Biochemist: The target is the serine-protein kinase RsbW from Eubacteriales: MDGNITYDNVALILPMKREYVSTARLTASSVANRIGFNIDEIEDIKVAVAEVCNIILSKVTNGADQYRVCFDIQGNTLRITFTGENIPFDCFKDSLENEYGLYIMKALMDSVELCNNDDSIVMTKKIGE

The starting design is a 63-residue minibinder: MSEEVKEKIIEAIKELIKKFKERYKNSGISYENEEERYYALRAAAKDIFNELVEEEKEEEEEQ

The predicted pose of the binder on its target:
């Protein structure tokens, strides 16, 4: 059970409002600091999180009123998953390939996956050591 | 957009990020507003992205 594989997770459910992007950034900072990311890496993670939040806020027009941000700690790797009921990530996957925001995320994180298995955006970053 | 151009964009933005971090470390002027730094970075990254995409289109038209 949980005792055999120690994974921590932190989950946020955020309103579709720009003023709550700072909550996602502060949470990312806190989680990344706990696992031992350095200051430069923490700033990278915060920027990447803000970029995804801004993408969701700009692209979602169907009346969805909240989204979820999950921070999963897997050893020295942080995995950040953005999801939401009635958020059509698949609908804007192709347009994101032609937008600079995706490449900001890819420059800051070790991986960025768009709708691989679920309707979601998933980013990972591993501590340099 | 080709995978080659995507890699060029990523590498150019990594270099931009490095230069931004060096500039604020050395400037003596504190960026007190984290949000202003974020939007400055985004604006510069957008310019780099647009420039490299246009270069690819020009190369394709020459073929």
């Amino acid at each position: 059970m949980d005792g055999n594989i120690t994974y921590d997770n932190v989950a946020l459910i955020l309103p579709m409002k720009r003023e709550y992007v700072s909550t996602a950034r502060l949470t990312a900072s806190s989680v990344a600091n706990r696992i031992g990311f350095n200051i430069d890496e923490i700033e990278d993670i915060k920027v990447a999180v803000a970029e995804v939040c801004n993408i969701i806020l700009s692209k979602v027009t169907n009346g969805a009123d909240q989204y979820r941000v999950c921070f999963d700690i897997q050893g020295n790797t942080l995995r950040i998953t953005f999801t939401g009921e009635n958020i059509p990530f698949d609908c804007f996957k192709d347009s994101l390939e032609n937008e600079y925001g995706l490449y900001i995320m890819k420059a800051l994180m070790d991986s960025v996956e768009l709708c691989n298995n679920d309707d979601s955006i998933v980013m990972t970053k591993k501590i340099g050591e | 957009m080709s995978e080659e151009v995507k890699e060029k964009i990523i590498e150019a933005i990594k270099e931009l990020i490095k230069k931004f971090k060096e500039r604020y470390k050395n400037s003596g002027i504190s960026y007190e507003n984290e949000e202003e730094r974020y939007y400055a970075l985004r604006a510069a990254a957008k310019d780099i992205f647009n420039e490299l995409v246009e270069e690819e289109k020009e190369e394709e038209e020459e073929q």

Where do they meet?

Structural biologist: The site is mostly helical. One stretch of the target carries acidic D40, E43, D44 and E51 around V47 and A50, with R25 nearby. Another runs from E97 to L108 and includes Y100, Y103, I104 and A107. The binder covers them with two helices joined by a loop. Every structure and binding effect discussed here is predicted by computation, not measured.

Biochemist: Edits always name binder positions, and the reference is the best design so far. What do K14M, Y39E and A45R do to the start?

Structural biologist: K14 in helix 1 touches target A107; in helix 2, Y39 grazes target N54 and A45 rests against target I104. The variant is predicted to diminish binding greatly and cannot be placed reliably. Arginine may crowd the space alanine fits, but no edit is isolated.

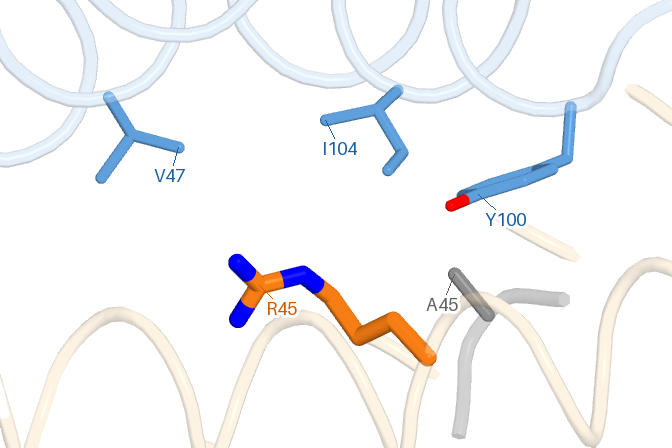
A45R near target V47, Y100 and I104, overlaid on the earlier pose, with the old side chain gray, the new one orange and target residues blue. Dashes in these pictures mark polar contacts in a single prediction; a bond that most other predictions lack is treated as absent in the text.

Biochemist: How about K14M with K21V and K46Y?

Structural biologist: Besides K14's contact with target A107, K21 in helix 1 touches target D40 and forms a salt bridge with D44, while binder K46 in helix 2 meets target Y100. This variant badly underperforms in silico. Its placement is uncertain, so blaming the removed charge at 21 is only a guess.

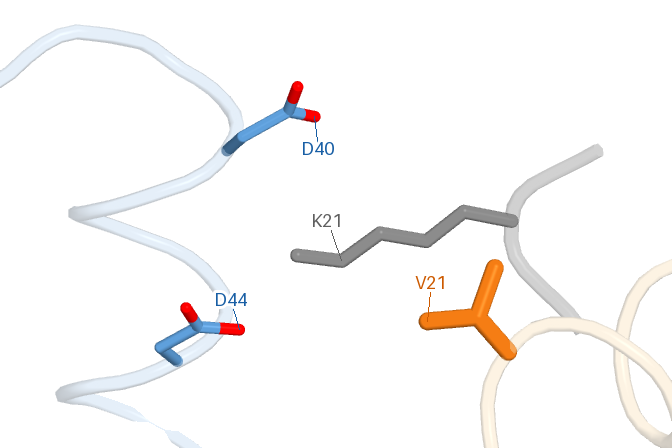
K21V beside target D40 and D44, overlaid on the earlier pose.

Biochemist: And I29R, Y31E and K46R?

Structural biologist: Loop residues I29 and Y31 have no lasting target contact, and binder K46 lies against target Y100. The combination is predicted to boost binding and becomes the reference. R29 forms salt bridges with target D40 and E43, E31 stays unengaged, and R46 still meets target Y100. A positive charge reaching the acidic patch is a plausible reason, though the edits come together.

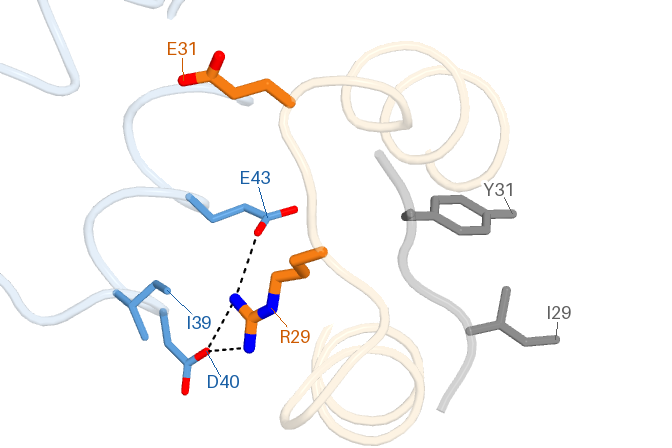
I29R and Y31E with target I39, D40 and E43, the old binder overlaid on the new pose.

Biochemist: What happens with I13L, E34R and F49K?

Structural biologist: I13 in helix 1 nestles against target Y103, I104 and A107. In helix 2, E34 pairs with target R25 and K46, and F49 covers target N98, E99, Y100 and Y103. The variant is far inferior by the score. L13 keeps only target Y103, R34 faces the like charge of target R25, and K49 hydrogen-bonds to target N98's backbone while still touching the tyrosines. Poorer hydrophobic fit and repulsion may both contribute.

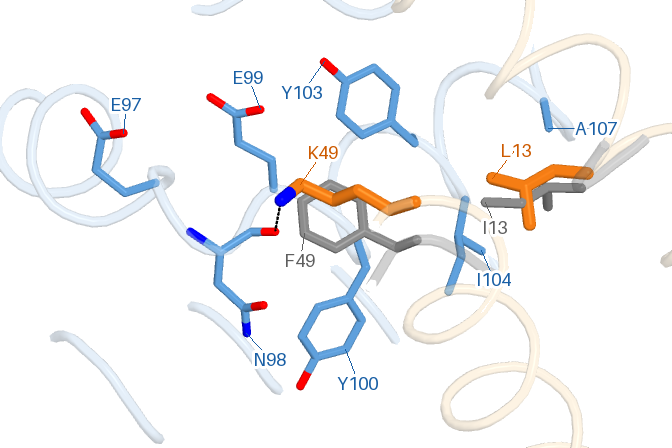
F49K and I13L among target E97, N98, E99, Y100, Y103, I104 and A107.

Biochemist: What about Y38K alone?

Structural biologist: Y38, in helix 2, lies over target V47 and A50 and hydrogen-bonds to E51 and N54. Lysine underperforms in silico. It loses those contacts and sits near positive target R25, which stops pairing with binder E34. This spot appears to suit a ring with a polar tip.

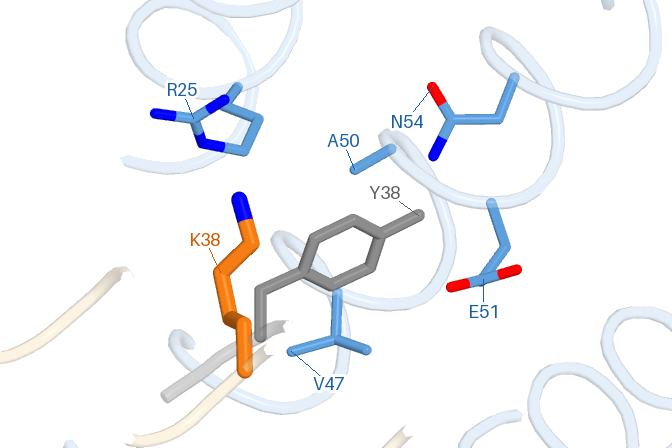
Y38K with target R25, V47, A50, E51 and N54.

Biochemist: How do K6R, I10T and R42M fare?

Structural biologist: In helix 1, K6 pairs with target E97 and touches Y103, and I10 contacts target Y103, K106 and A107. R42 in helix 2 bridges to target E51, and both leans on and hydrogen-bonds to Y100. Together the edits are predicted to diminish binding. R6 trades its salt bridge for hydrogen bonds, T10 only brushes target Y103, and M42 meets target Y100 and I104 without polar links. Any of these losses could matter.

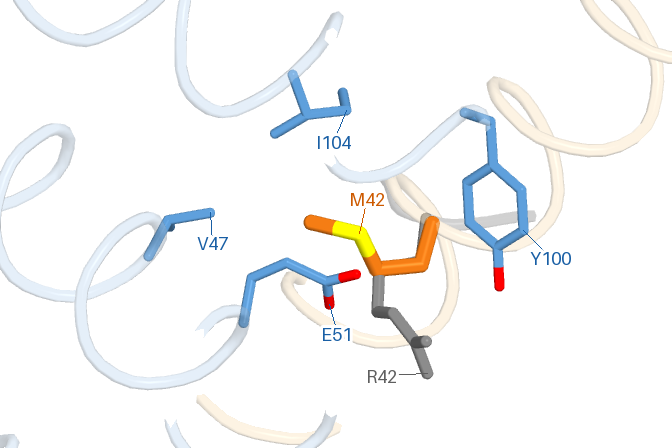
R42M with target V47, E51, Y100 and I104.

Biochemist: And K21R, R42Q and F49M?

Structural biologist: K21 engages target D40 and D44, R42 target E51 and Y100, and F49 the target patch around E99. By the score, this variant is inferior. R21 and M49 keep their partners, while Q42 reaches target E51 with just a hydrogen bond and loses the one to Y100. The missing charge is a suspect, without being isolated.

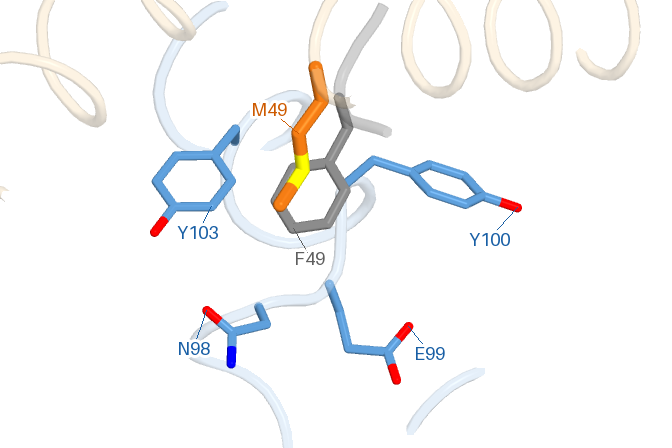
F49M against target N98, E99, Y100 and Y103.

Biochemist: What does K6W do?

Structural biologist: K6 has its salt bridge to target E97 and its contact with Y103. Tryptophan is predicted to diminish binding sharply. It keeps target Y103 but loses the bridge, and binder M1 comes off that tyrosine. Charge and bulk probably both matter, though the contacts hardly explain so large a drop.

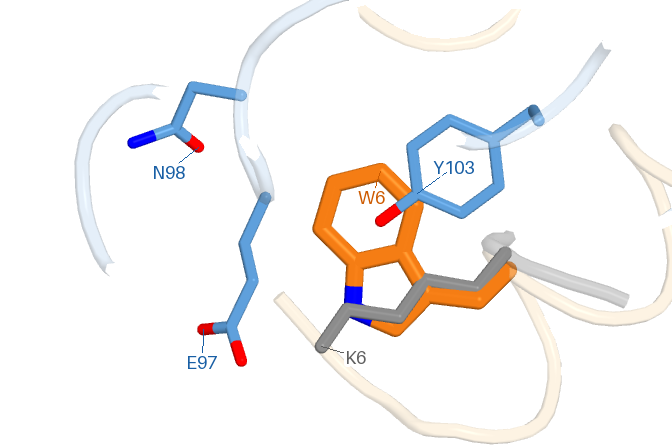
K6W near target E97, N98 and Y103.

Biochemist: And R42L by itself?

Structural biologist: R42 links target E51 and Y100. The leucine variant underperforms in silico. It still touches target Y100, but the salt bridge and hydrogen bond are gone, suggesting that hydrophobic contact cannot replace arginine's charged head.

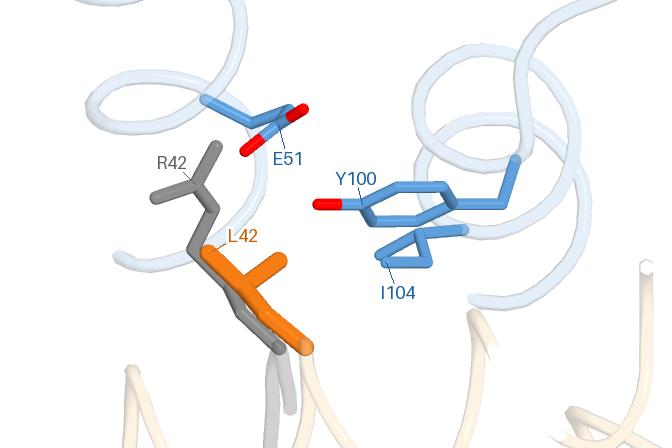
R42L with target E51, Y100 and I104.

Biochemist: What comes of I10V, R29Y and R46E?

Structural biologist: I10 touches target Y103, K106 and A107, R29 pairs with target D40 and E43, and R46 meets target Y100. The variant is about level by the score, so the reference stays. V10 and E46 keep their contacts, while Y29 lies along target I39, D40 and E43, hydrogen-bonding to D40. Binder E35 gains a salt bridge with target R25, but binder R37 nears the like charge of target K46. Gains and losses may cancel.

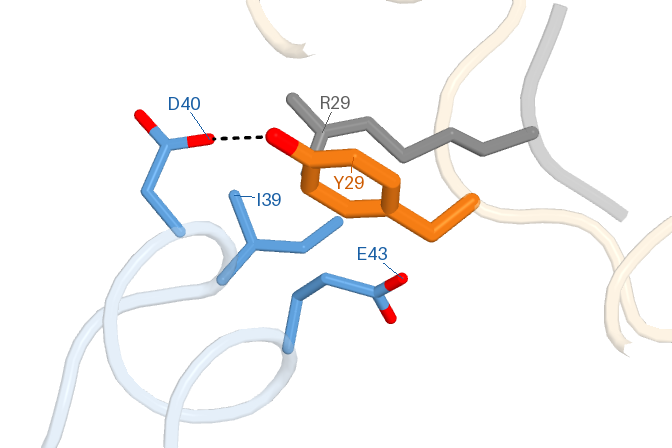
R29Y beside target I39, D40 and E43.

Biochemist: What if R46K restores the starting lysine?

Structural biologist: R46 rests on target Y100. Predicted binding is essentially unchanged, and R46 stays. Lysine makes the same contact, which suggests that the earlier gain comes from the loop edits.

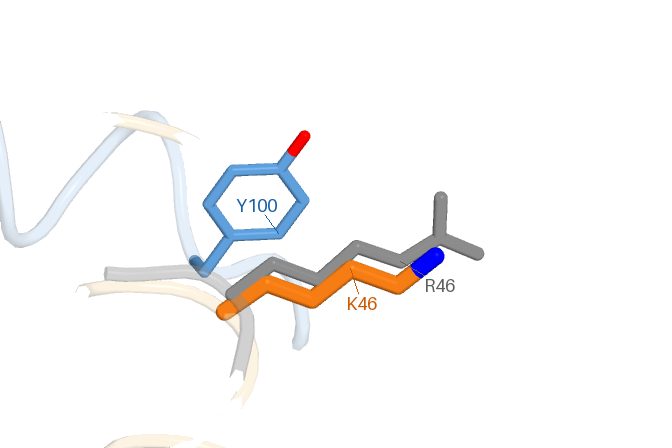
R46K against target Y100.

Biochemist: How does I10N fare?

Structural biologist: I10 sits among target Y103, K106 and A107. Asparagine is inferior by the score. It retains only target Y103; binder M1 and K6 both leave that ring, and K6 loses target E97. A polar side chain here seems to loosen this end of helix 1.

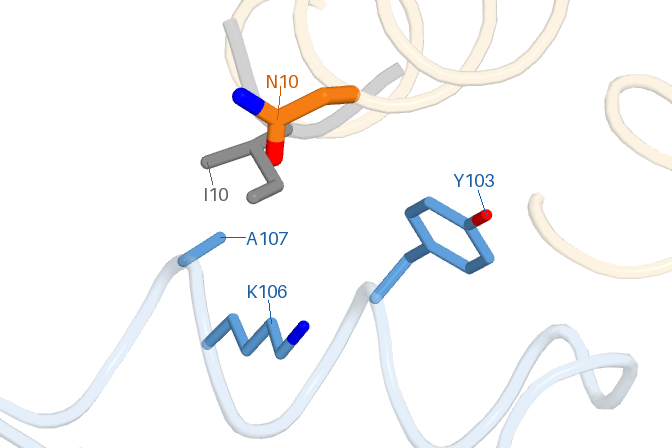
I10N with target Y103, K106 and A107.

Biochemist: And E34K, L41F and A45Y?

Structural biologist: E34 pairs with target R25 and K46, L41 in helix 2 skims target V47, and A45 abuts target I104. The variant underperforms severely in silico, and no trustworthy arrangement emerges. Repulsion at 34 or crowding by the new rings could be responsible.

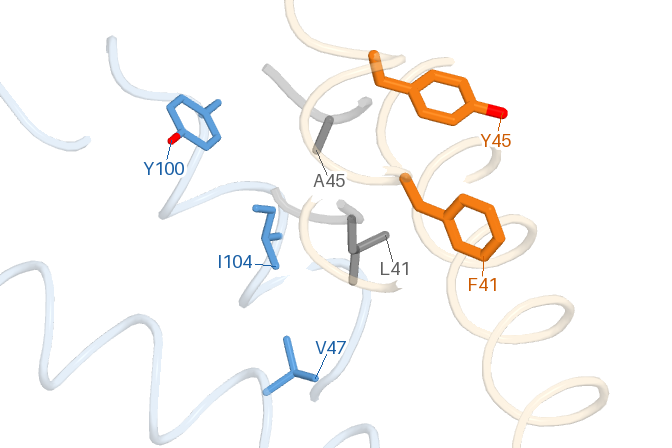
A45Y and L41F near target V47, Y100 and I104, overlaid on the earlier pose.

Biochemist: What about E34F?

Structural biologist: E34 holds those salt bridges to target R25 and K46. Phenylalanine outperforms it in silico and joins the reference. The ring settles against target R25, K46, V47 and A50. Binder E31 now pairs with target R25 and touches L26, while binder R29 keeps contact with target E43 but loses that salt bridge. The ring probably pays off by covering nonpolar surface, including the stems of the basic side chains, as E31 takes over charge pairing.

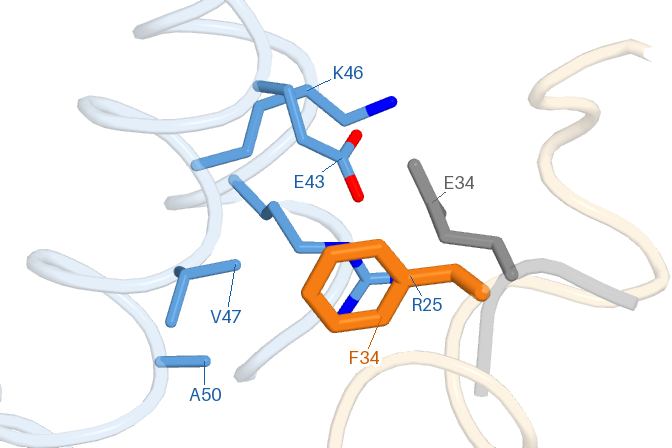
E34F among target R25, E43, K46, V47 and A50.

Biochemist: How do I10V, Y38E and E56D compare with that?

Structural biologist: I10 contacts target Y103, K106 and A107; Y38 engages target V47, A50, E51 and N54; E56 in helix 2 has no stable partner. This set is predicted to diminish binding drastically, leaving no dependable model of the complex. A likely problem is replacing the ring at 38 with a negative charge near target E51.

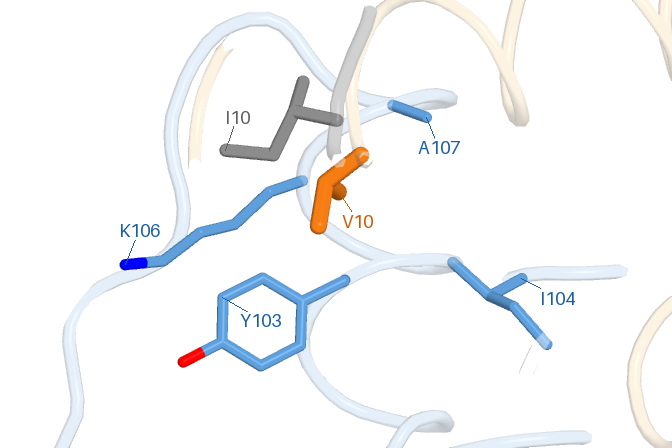
I10V near target Y103, I104, K106 and A107, overlaid on the earlier pose.

Biochemist: And I10V on its own?

Structural biologist: I10 again starts against target Y103, K106 and A107. The variant roughly matches the reference in silico and is not carried forward. Valine preserves those contacts, so the preceding drop more likely reflects the other edits, especially Y38E.

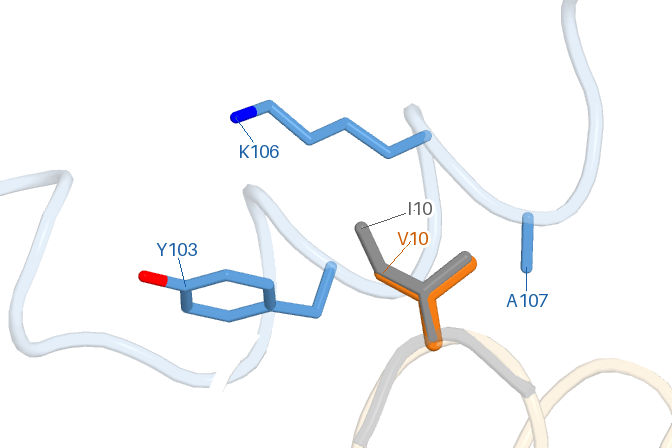
I10V with target Y103, K106 and A107.

Biochemist: What does N26D do?

Structural biologist: N26, in helix 1, makes no persistent contact with the target. The edit is predicted to leave binding about the same, and N26 stays. Aspartate finds no partner either, which probably explains it.

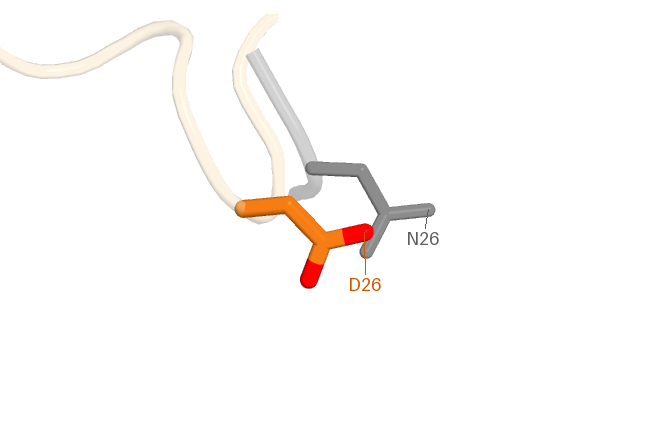
N26D, with no target residue close enough to draw.

Biochemist: And I10F, A45R and F49E?

Structural biologist: I10 meets target Y103, K106 and A107, A45 meets target I104, and F49 spans target N98 to Y100 plus Y103. By the score the variant is far inferior, and its position on the target is unresolved. Extra bulk at 10 or 45, or an acid beside target E99, could each contribute.

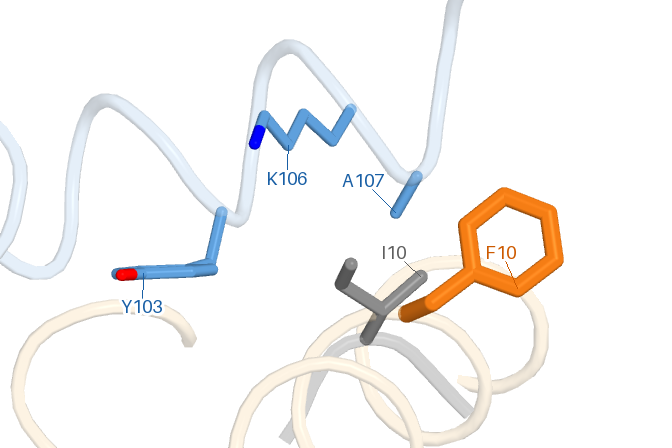
I10F near target Y103, K106 and A107, overlaid on the earlier pose.

Biochemist: Which design is best overall?

Structural biologist: The one carrying I29R, Y31E, E34F and K46R, which far outperforms the start in silico and has a confidently predicted interface: MSEEVKEKIIEAIKELIKKFKERYKNSGRSEENFEERYYALRAAARDIFNELVEEEKEEEEEQ

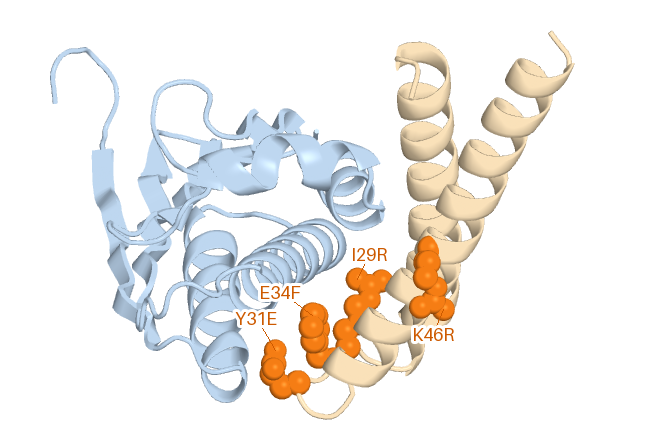
The whole final complex, with the target pale blue, the binder pale orange and side chains that differ from the start as orange spheres.

Biochemist: So what does this target want from a binder?

Structural biologist: The predictions favor a hydrophobic face ringed by complementary charges. Binder I9, I10, I13, I17 and F49 cover the target surface from Y100 to L108. Position 10 accepts isoleucine or valine, but asparagine is disfavored. Aromatic rings at binder 34 and 38 cover target V47 and A50, with the tyrosine also supplying hydrogen bonds.

Around that face, single edits support keeping binder K6 opposite target E97 and binder R42 between target E51 and Y100. The model also pairs binder K21 with target D44, binder R29 with target D40, and binder E31 with target R25 and K46, though none is tested alone. Binder position 46 takes lysine or arginine about equally well.

The predictions argue against tryptophan at 6, a charge at 38 and a neutral side chain at 42. Positive residues at 34 and large ones at 45 appear only in combinations, but all of those fare very poorly, so phenylalanine at 34 and a small alanine at 45 remain the favored choices.